Scientist: This site on S-adenosylmethionine decarboxylase proenzyme, from Thermodesulfobacteriota, is mostly beta sheet, with greasy and aromatic side chains interspersed with charged ones. How does a 94-residue minibinder cover the former without stranding the latter?

The target is: MICAGKHLILELWGCKGEILDSESLIKEMLKKGVEVCGAKLKEIKTHKFNPQGLSAVALLNESYLSIHSWPEVGYAAVDIYTCAPHVDPERIVEIVKTYLRPQKMHMLNLSRGVTH

The starting binder is: GEEYQDIDLPAPSPVEAMILSTFYRMALLQQGKSPEEAQKIIKEMYKEFQEEEEEEEDEKERAKKLIKKYLEKAKKFGDPRAVVFLKMILELFQ

Structure prediction before any mutation:
């Protein structure tokens, strides 16, 4: 099987700062994203910036989800990378939109390592 | 969306993908590059990952080497968020 690397890089604007600065909500979002993949979470790690803002990553076997947030400007950068053929990253995008409720979203789709 | 579909190389590992994404974001947000320029930068980085592989090292040690290499590049550029994130990733492989 030749694995297709699907890499979605999301930029989200107009998010509420209190959501973007909530470690508990961000962890919940990442765990839900892993759940909709049907994959096993290997590890989740967060870093809180002073005075505000987060970076977080959820690592799976052949996938990851990450978020970097700037609550002060309502901006978040979200990465979704999967090499698993049964995972639909668009389902994860919907989870992210549900939690972060951006007013504007830009998505870059970087599919890598596939021969057809 | 934009796609990189015609690469003959295997799909990147999650670590490699995180490094690529970090430098893509640096290029866009900190260096003022266009999306096309940023994509060219990470395409060259992806090729470099394959050329620096050592067959005698396990995947965990290879991941650590890559993270450390690109952590130093992020430090030289001076992007504190990239530095912190690459340090977080390195800790996952300790």
């Amino acid at each position: 099987m030749i694995c297709a690397g699907k890499h979605l890089i999301l930029e989200l604007w107009g998010c509420k700062g209190e959501i973007l600065d909530s470690e508990s909500l961000i962890k919940e979002m990442l765990k839900k994203g892993v759940e909709v993949c049907g994959a096993k979470l290997k590890e989740i790690k967060t870093h809180k910036f002073n005075p505000q803002g987060l970076s977080a990553v959820a690592l799976l076997n052949e996938s990851y989800l990450s978020i970097h947030s700037w609550p002060e400007v309502g901006y978040a950068a979200v990465d979704i990378y999967t090499c698993a053929p049964h995972v639909d990253p668009e389902r994860i995008v919907e989870i992210v939109k549900t939690y972060l409720r951006p007013q504007k979203m830009h998505m870059l789709n970087l599919s890598r390592g596939v021969t057809h | 969306g934009e796609e990189y579909q015609d690469i003959d190389l295997p799909a990147p590992s999650p670590v490699e993908a995180m490094i690529l994404s970090t430098f893509y974001r640096m290029a866009l947000l900190q260096q003022g590059k266009s999306p096309e320029e940023a994509q060219k930068i990470i395409k060259e980085m992806y090729k470099e990952f394959q050329e620096e592989e050592e067959e005698e090292e396990d995947e965990k040690e290879r991941a650590k080497k890559l993270i450390k290499k690109y952590l130093e590049k992020a430090k030289k550029f001076g992007d504190p968020r990239a530095v912190v994130f690459l340090k977080m990733i390195l800790e996952l492989f300790q």

Colleague: Every structure we discuss, and every gain, loss or tie, is computed rather than measured. Each mutant is compared with the parent sequence, meaning the best design so far.

Scientist: Is the binder worse after I7L, R25F and E53K?

Colleague: No, it is predicted to bind about the same. In the binder's first helix, F25 gives up arginine's hydrogen bond to target H68 and salt bridge to D79, but adds contact with I9. Binder L7 joins the target's strand at N109, while K53 makes no lasting contact. Gains and losses may cancel.

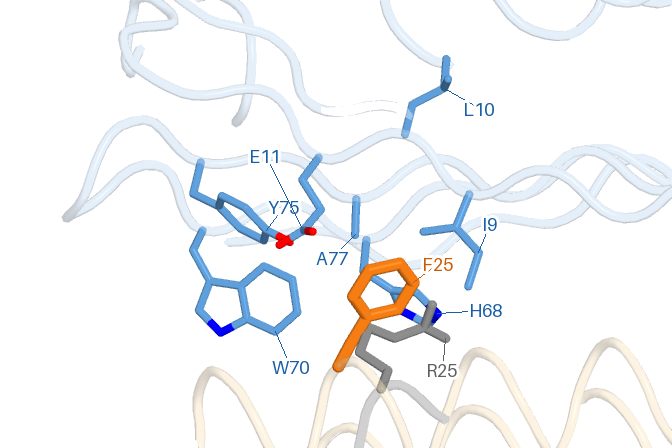
R25F near target I9, H68 and A77, with the old side chain gray, the new one orange and target residues blue. Dashes in these pictures mark polar contacts in a single prediction; the text follows the consensus of the predictions, so the two can differ.

Scientist: True or false: A17M, Q39F and R81W together would favor binding.

Colleague: False; they are predicted to disfavor it. Binder M17 reaches target R112, and F39 rests against L108 and L110. W81 trades a hydrogen bond to the target's S69 backbone for one to H68, which loses its bond to binder R25. Disturbed polar pairing may outweigh the added bulk, but no edit is isolated.

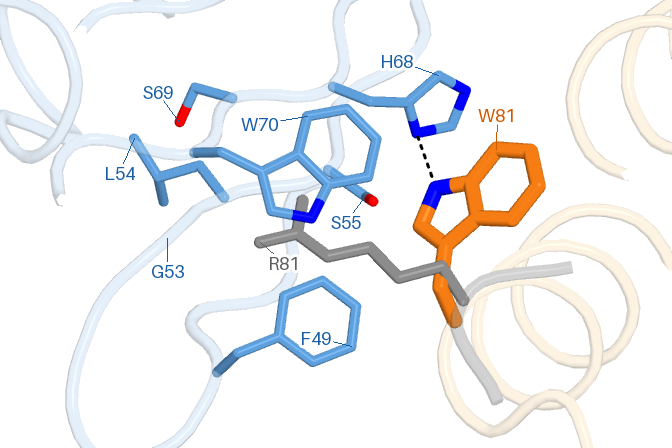
R81W beside target F49, H68, S69 and W70.

Scientist: How would Y4S, M18A and R25I change engagement with the target?

Colleague: They weaken predicted engagement. Binder I25 touches target W70 and A77 but abandons H68 and D79. A18 stays against target Y64, adding a backbone hydrogen bond, and S4 only grazes M107. Unlike phenylalanine, isoleucine loses H68 entirely, which might contribute.

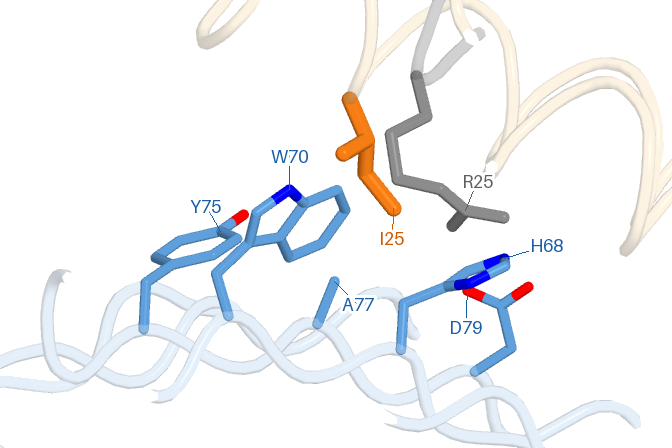
R25I among target H68, W70, A77 and D79.

Scientist: Does the P12Y mutant bind more tightly than the parent sequence?

Colleague: Yes, it is predicted to bind more tightly, and it becomes the parent sequence. In the loop before the binder's first helix, proline touches target R112 and makes a backbone hydrogen bond to Y81. Tyrosine keeps that bond, lies against target H7 and Y81, and hydrogen-bonds to H7. A ring with a polar tip seems to suit these similar neighbors, even though binder R25 loses its salt bridge.

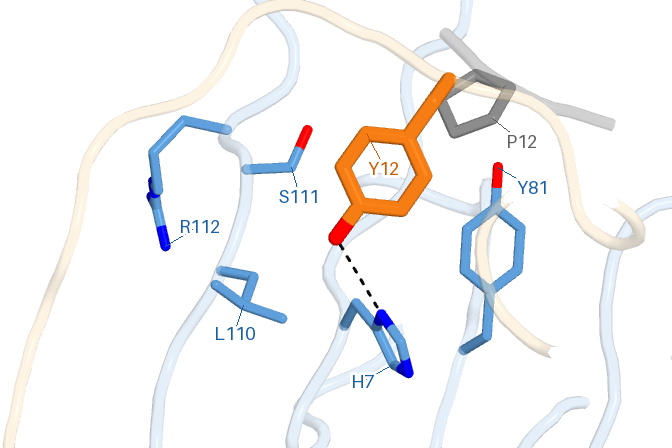
P12Y beside target H7, Y81 and R112.

Scientist: Does S21A weaken or strengthen the association?

Colleague: Neither, by prediction. This first-helix position keeps touching target I9 but loses its hydrogen bond to D79. Binder R25 regains its salt bridge to that aspartate, perhaps compensating.

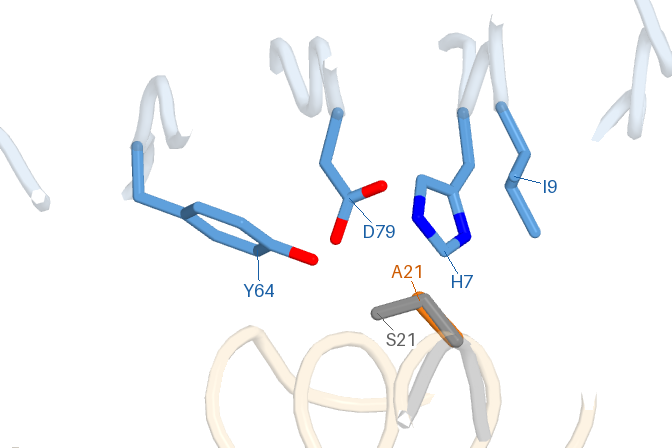
S21A near target I9 and D79.

Scientist: What happens to binding if we go with G1P?

Colleague: Predicted binding is roughly unchanged. In the parent sequence, the binder's first strand pairs with the target's sheet, and G1 makes backbone hydrogen bonds to target Q103 and M105. Proline keeps only the M105 link, so the strand's tip appears forgiving.

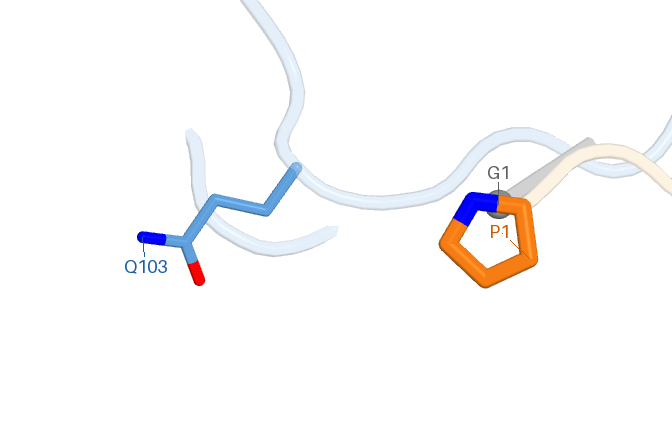
G1P next to target Q103.

Scientist: Is the binder worse after I7E, S13N and Y24R?

Colleague: Yes, it is predicted to bind far worse. Binder I7 lies against target L108 and L110 and pairs with the N109 backbone; glutamate loses all that and merely brushes R112. R24 retains target I9 and L108 and adds a salt bridge to E11, while N13 stays peripheral. Charge beside the leucines is a plausible cause, though the edits aren't separated.

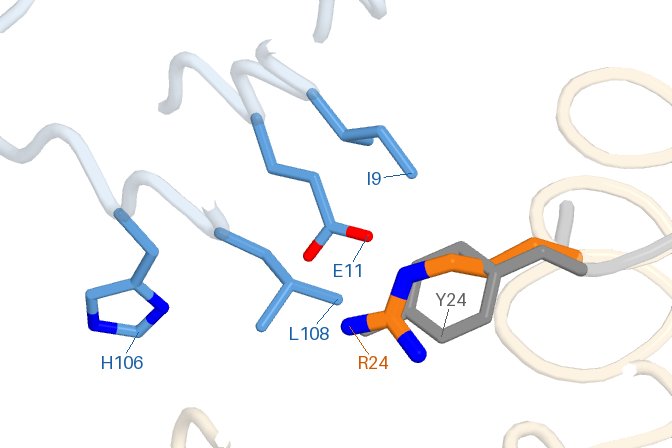
Y24R near target I9, E11 and L108.

Scientist: True or false: Y4W with V84Q would favor binding.

Colleague: False; predicted binding is unaffected. On the binder's strand, W4 has only glancing contact with target M107, where tyrosine sits snugly. In the fourth helix, Q84 keeps valine's contacts with target H47 and F49 and adds a hydrogen bond to H47, without net benefit for the pair.

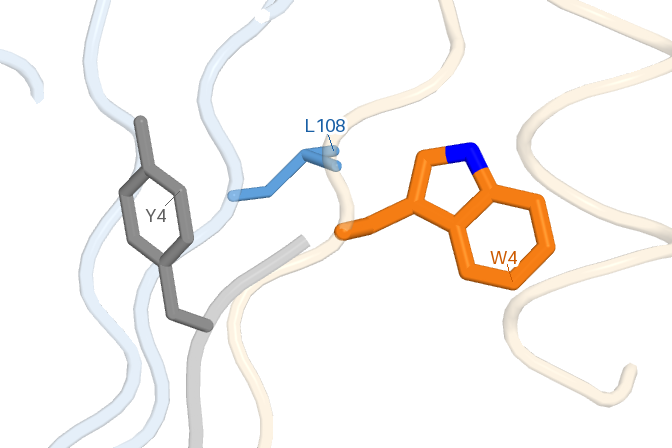
Y4W near target L108, with the old binder laid onto the new pose.

Scientist: How would E2S change engagement?

Colleague: It leaves predicted engagement unchanged. Serine loses the salt bridge to target K97 and most contact with M105. A charge pair near the strand's end may be worth little because water competes for both partners.

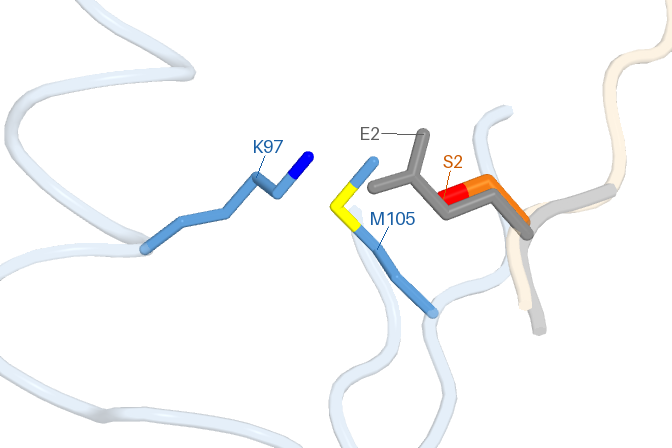
E2S beside target K97 and M105.

Scientist: Does the mutant with Q5Y, L28T and I89M bind more tightly?

Colleague: Yes, more tightly in the prediction, and all three edits carry forward. Binder Y5 loses glutamine's hydrogen bond to target H106 but still lies against it and pairs with the M107 and N109 backbone. T28 hydrogen-bonds to target E11, which leucine hardly reaches, and M89 makes no persistent target contact. A hydroxyl suits that carboxylate, but the credit belongs to the group.

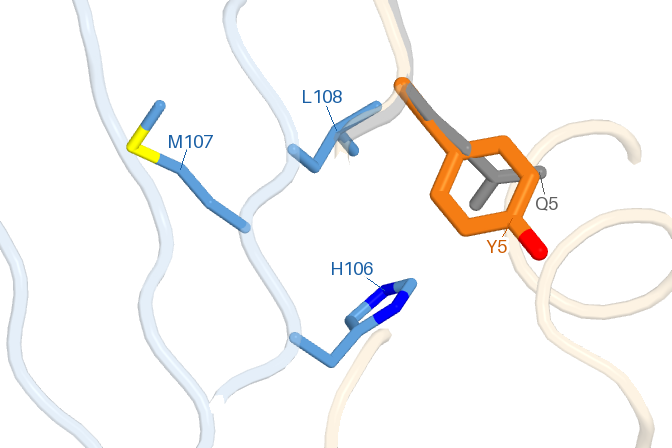
Q5Y beside target H106, M107 and L108.

Scientist: Does R81H weaken or strengthen the association?

Colleague: It is expected to do neither. In the binder's fourth helix, histidine loses arginine's hydrogen bonds to the backbone of target L54 and S69, yet still touches F49 and W70. Covering those rings may matter more than the bonds.

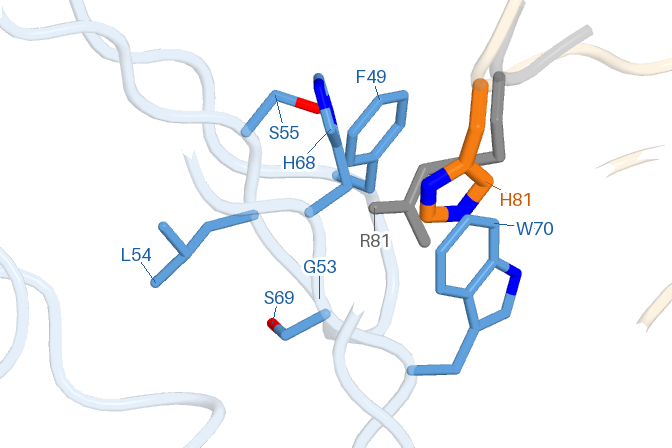
R81H near target F49, L54, S69 and W70.

Scientist: What happens if we go with Y5M, S21M and R81S?

Colleague: Predicted binding gets much weaker. Binder S81 loses the same hydrogen bonds as histidine, and target W70 too. M21 puts a larger, nonpolar group against target D79, replacing serine's hydrogen bond. M5 shifts from target H106 to L108 and loses backbone pairing with M107. Any of these could contribute.

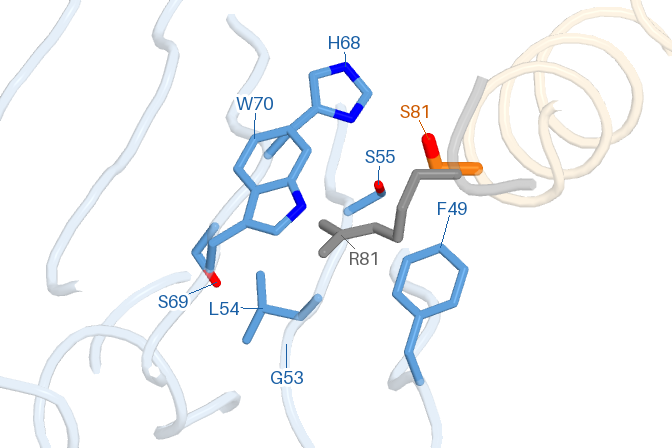
R81S near target F49, S69 and W70.

Scientist: Is the binder worse after D6T?

Colleague: No, it should bind about the same. On the binder's strand, aspartate hydrogen-bonds to target N109, whereas threonine simply rests against it. That side-chain bond looks dispensable.

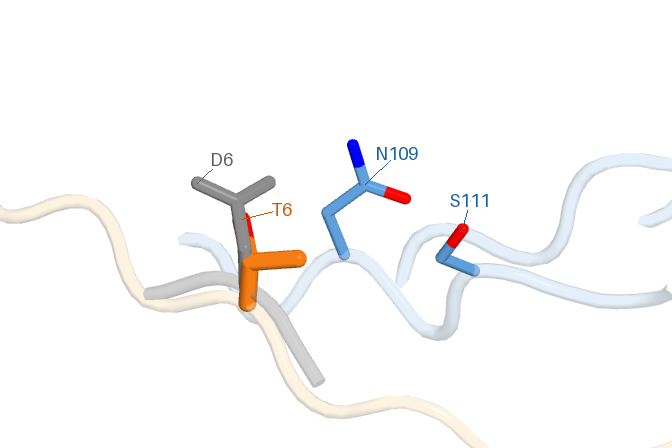
D6T beside target N109 and S111.

Scientist: True or false: P14Y would favor binding.

Colleague: False; it is predicted to disfavor binding. Tyrosine keeps proline's contacts with target Y64 and Y81 and adds L59 and E62, so the contacts don't explain the loss. Proline often fits well at the start of a helix, as here, and its rigidity may help position the binder.

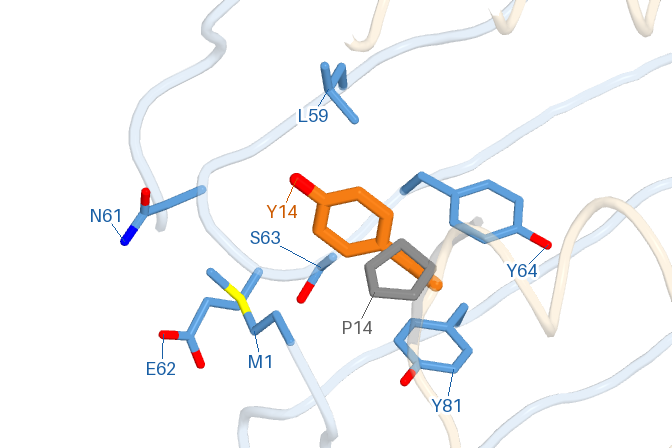
P14Y among target L59, E62, Y64 and Y81.

Scientist: How would I42L and F85Q change engagement?

Colleague: They weaken it in the prediction. Binder F85, in the fourth helix, covers target V57 and H68. Glutamine gains a hydrogen bond to S55 but lets go of V57, while binder L42 only skims target L108 and L110. Losing the ring's nonpolar cover is the likelier cause, though it isn't isolated.

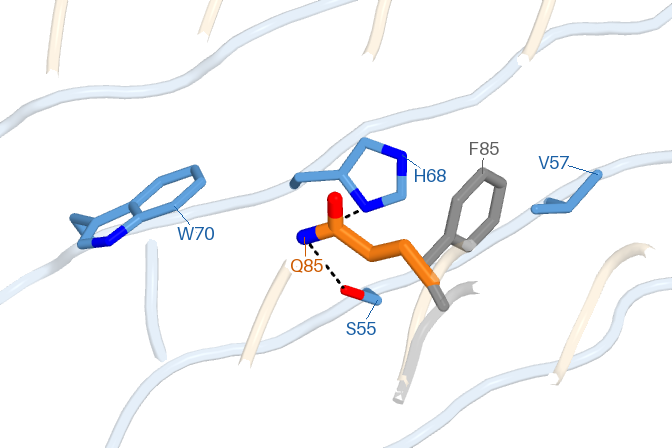
F85Q near target S55, V57 and H68.

Scientist: Does the mutant with L9M and L29M bind more tightly?

Colleague: Yes, it is modelled to bind more tightly, and both edits enter the parent sequence. Binder M9 keeps target L110 and extends backbone pairing beyond S111 and G113 to V114, which binder D8 now touches. M29 meets target W13, W70 and Y75, just as leucine does. Longer pairing or methionine's flexible fit against aromatic rings could each explain the gain.

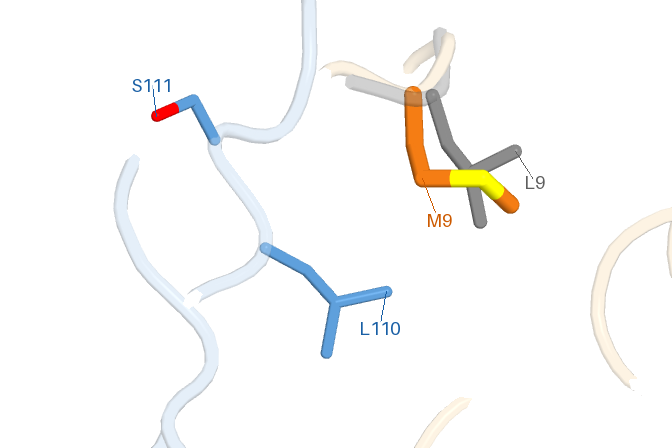
L9M beside target L110 and S111.

Scientist: Do I7Q and M9F weaken or strengthen the association?

Colleague: They are predicted to weaken it. Binder Q7 keeps its backbone pairing and target L110 but loses L108. F9 also holds L110 but drops the backbone bond to V114. This again suggests that the target's leucines prefer aliphatic partners, though either edit could be responsible.

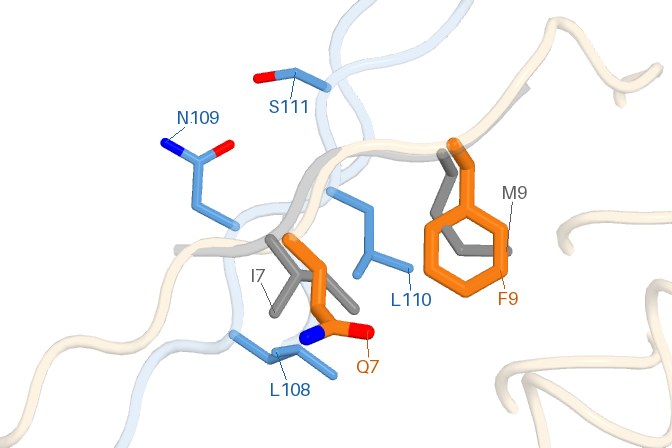
I7Q and M9F along target L108, N109, L110 and S111.

Scientist: What happens with D8E and S13Y?

Colleague: Nothing much; predicted binding is roughly unchanged. Binder E8 keeps target V114 and reaches H116 with a hydrogen bond, while Y13 settles against I2. These contacts are near the target's chain ends, whose mobility may limit their value.

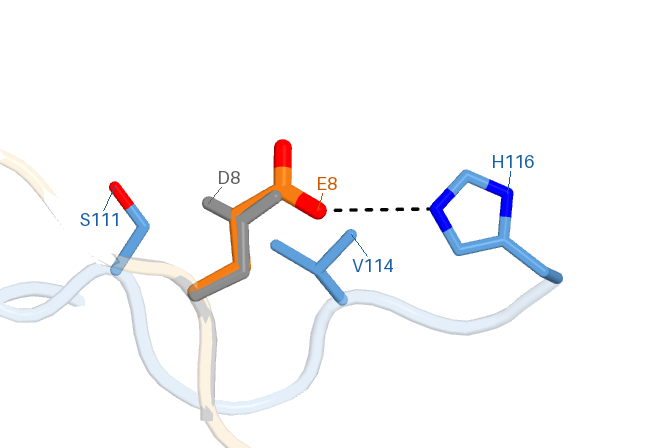
D8E near target V114 and H116.

Scientist: Which design comes out best overall?

Colleague: The one carrying Q5Y, L9M, P12Y, L28T, L29M and I89M. It is predicted to bind far better than the start, with a confidently modelled interface.

Its sequence is: GEEYYDIDMPAYSPVEAMILSTFYRMATMQQGKSPEEAQKIIKEMYKEFQEEEEEEEDEKERAKKLIKKYLEKAKKFGDPRAVVFLKMMLELFQ

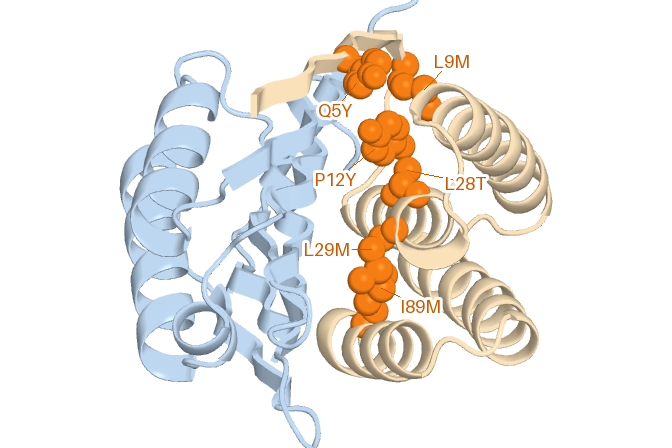
The whole final complex, with the target pale blue, the binder pale orange and side chains that differ from the start as orange spheres.

Scientist: So what does this target want from a binder?

Colleague: The predictions favor a binder strand paired along target Q103 to V114, with aliphatic side chains at binder positions 7 and 9 against the target's L108 and L110. The clearest single gain is binder Y12, a hydrogen-bonding ring beside target H7 and Y81. In the first helix they favor proline at 14 and a small residue at 21; T28 by target E11 and M29 against its aromatic rings have support only in combination. In the fourth helix they favor F85 over target V57, and arginine or histidine at 81 spanning target F49 and W70.

They argue against tyrosine at binder position 14 and, less certainly because the edits come in groups, against charged or polar residues at 7 and 85, bulk at 21, and serine or tryptophan at 81. Extra contact alone is no guide, and peripheral hydrogen bonds and salt bridges make little predicted difference.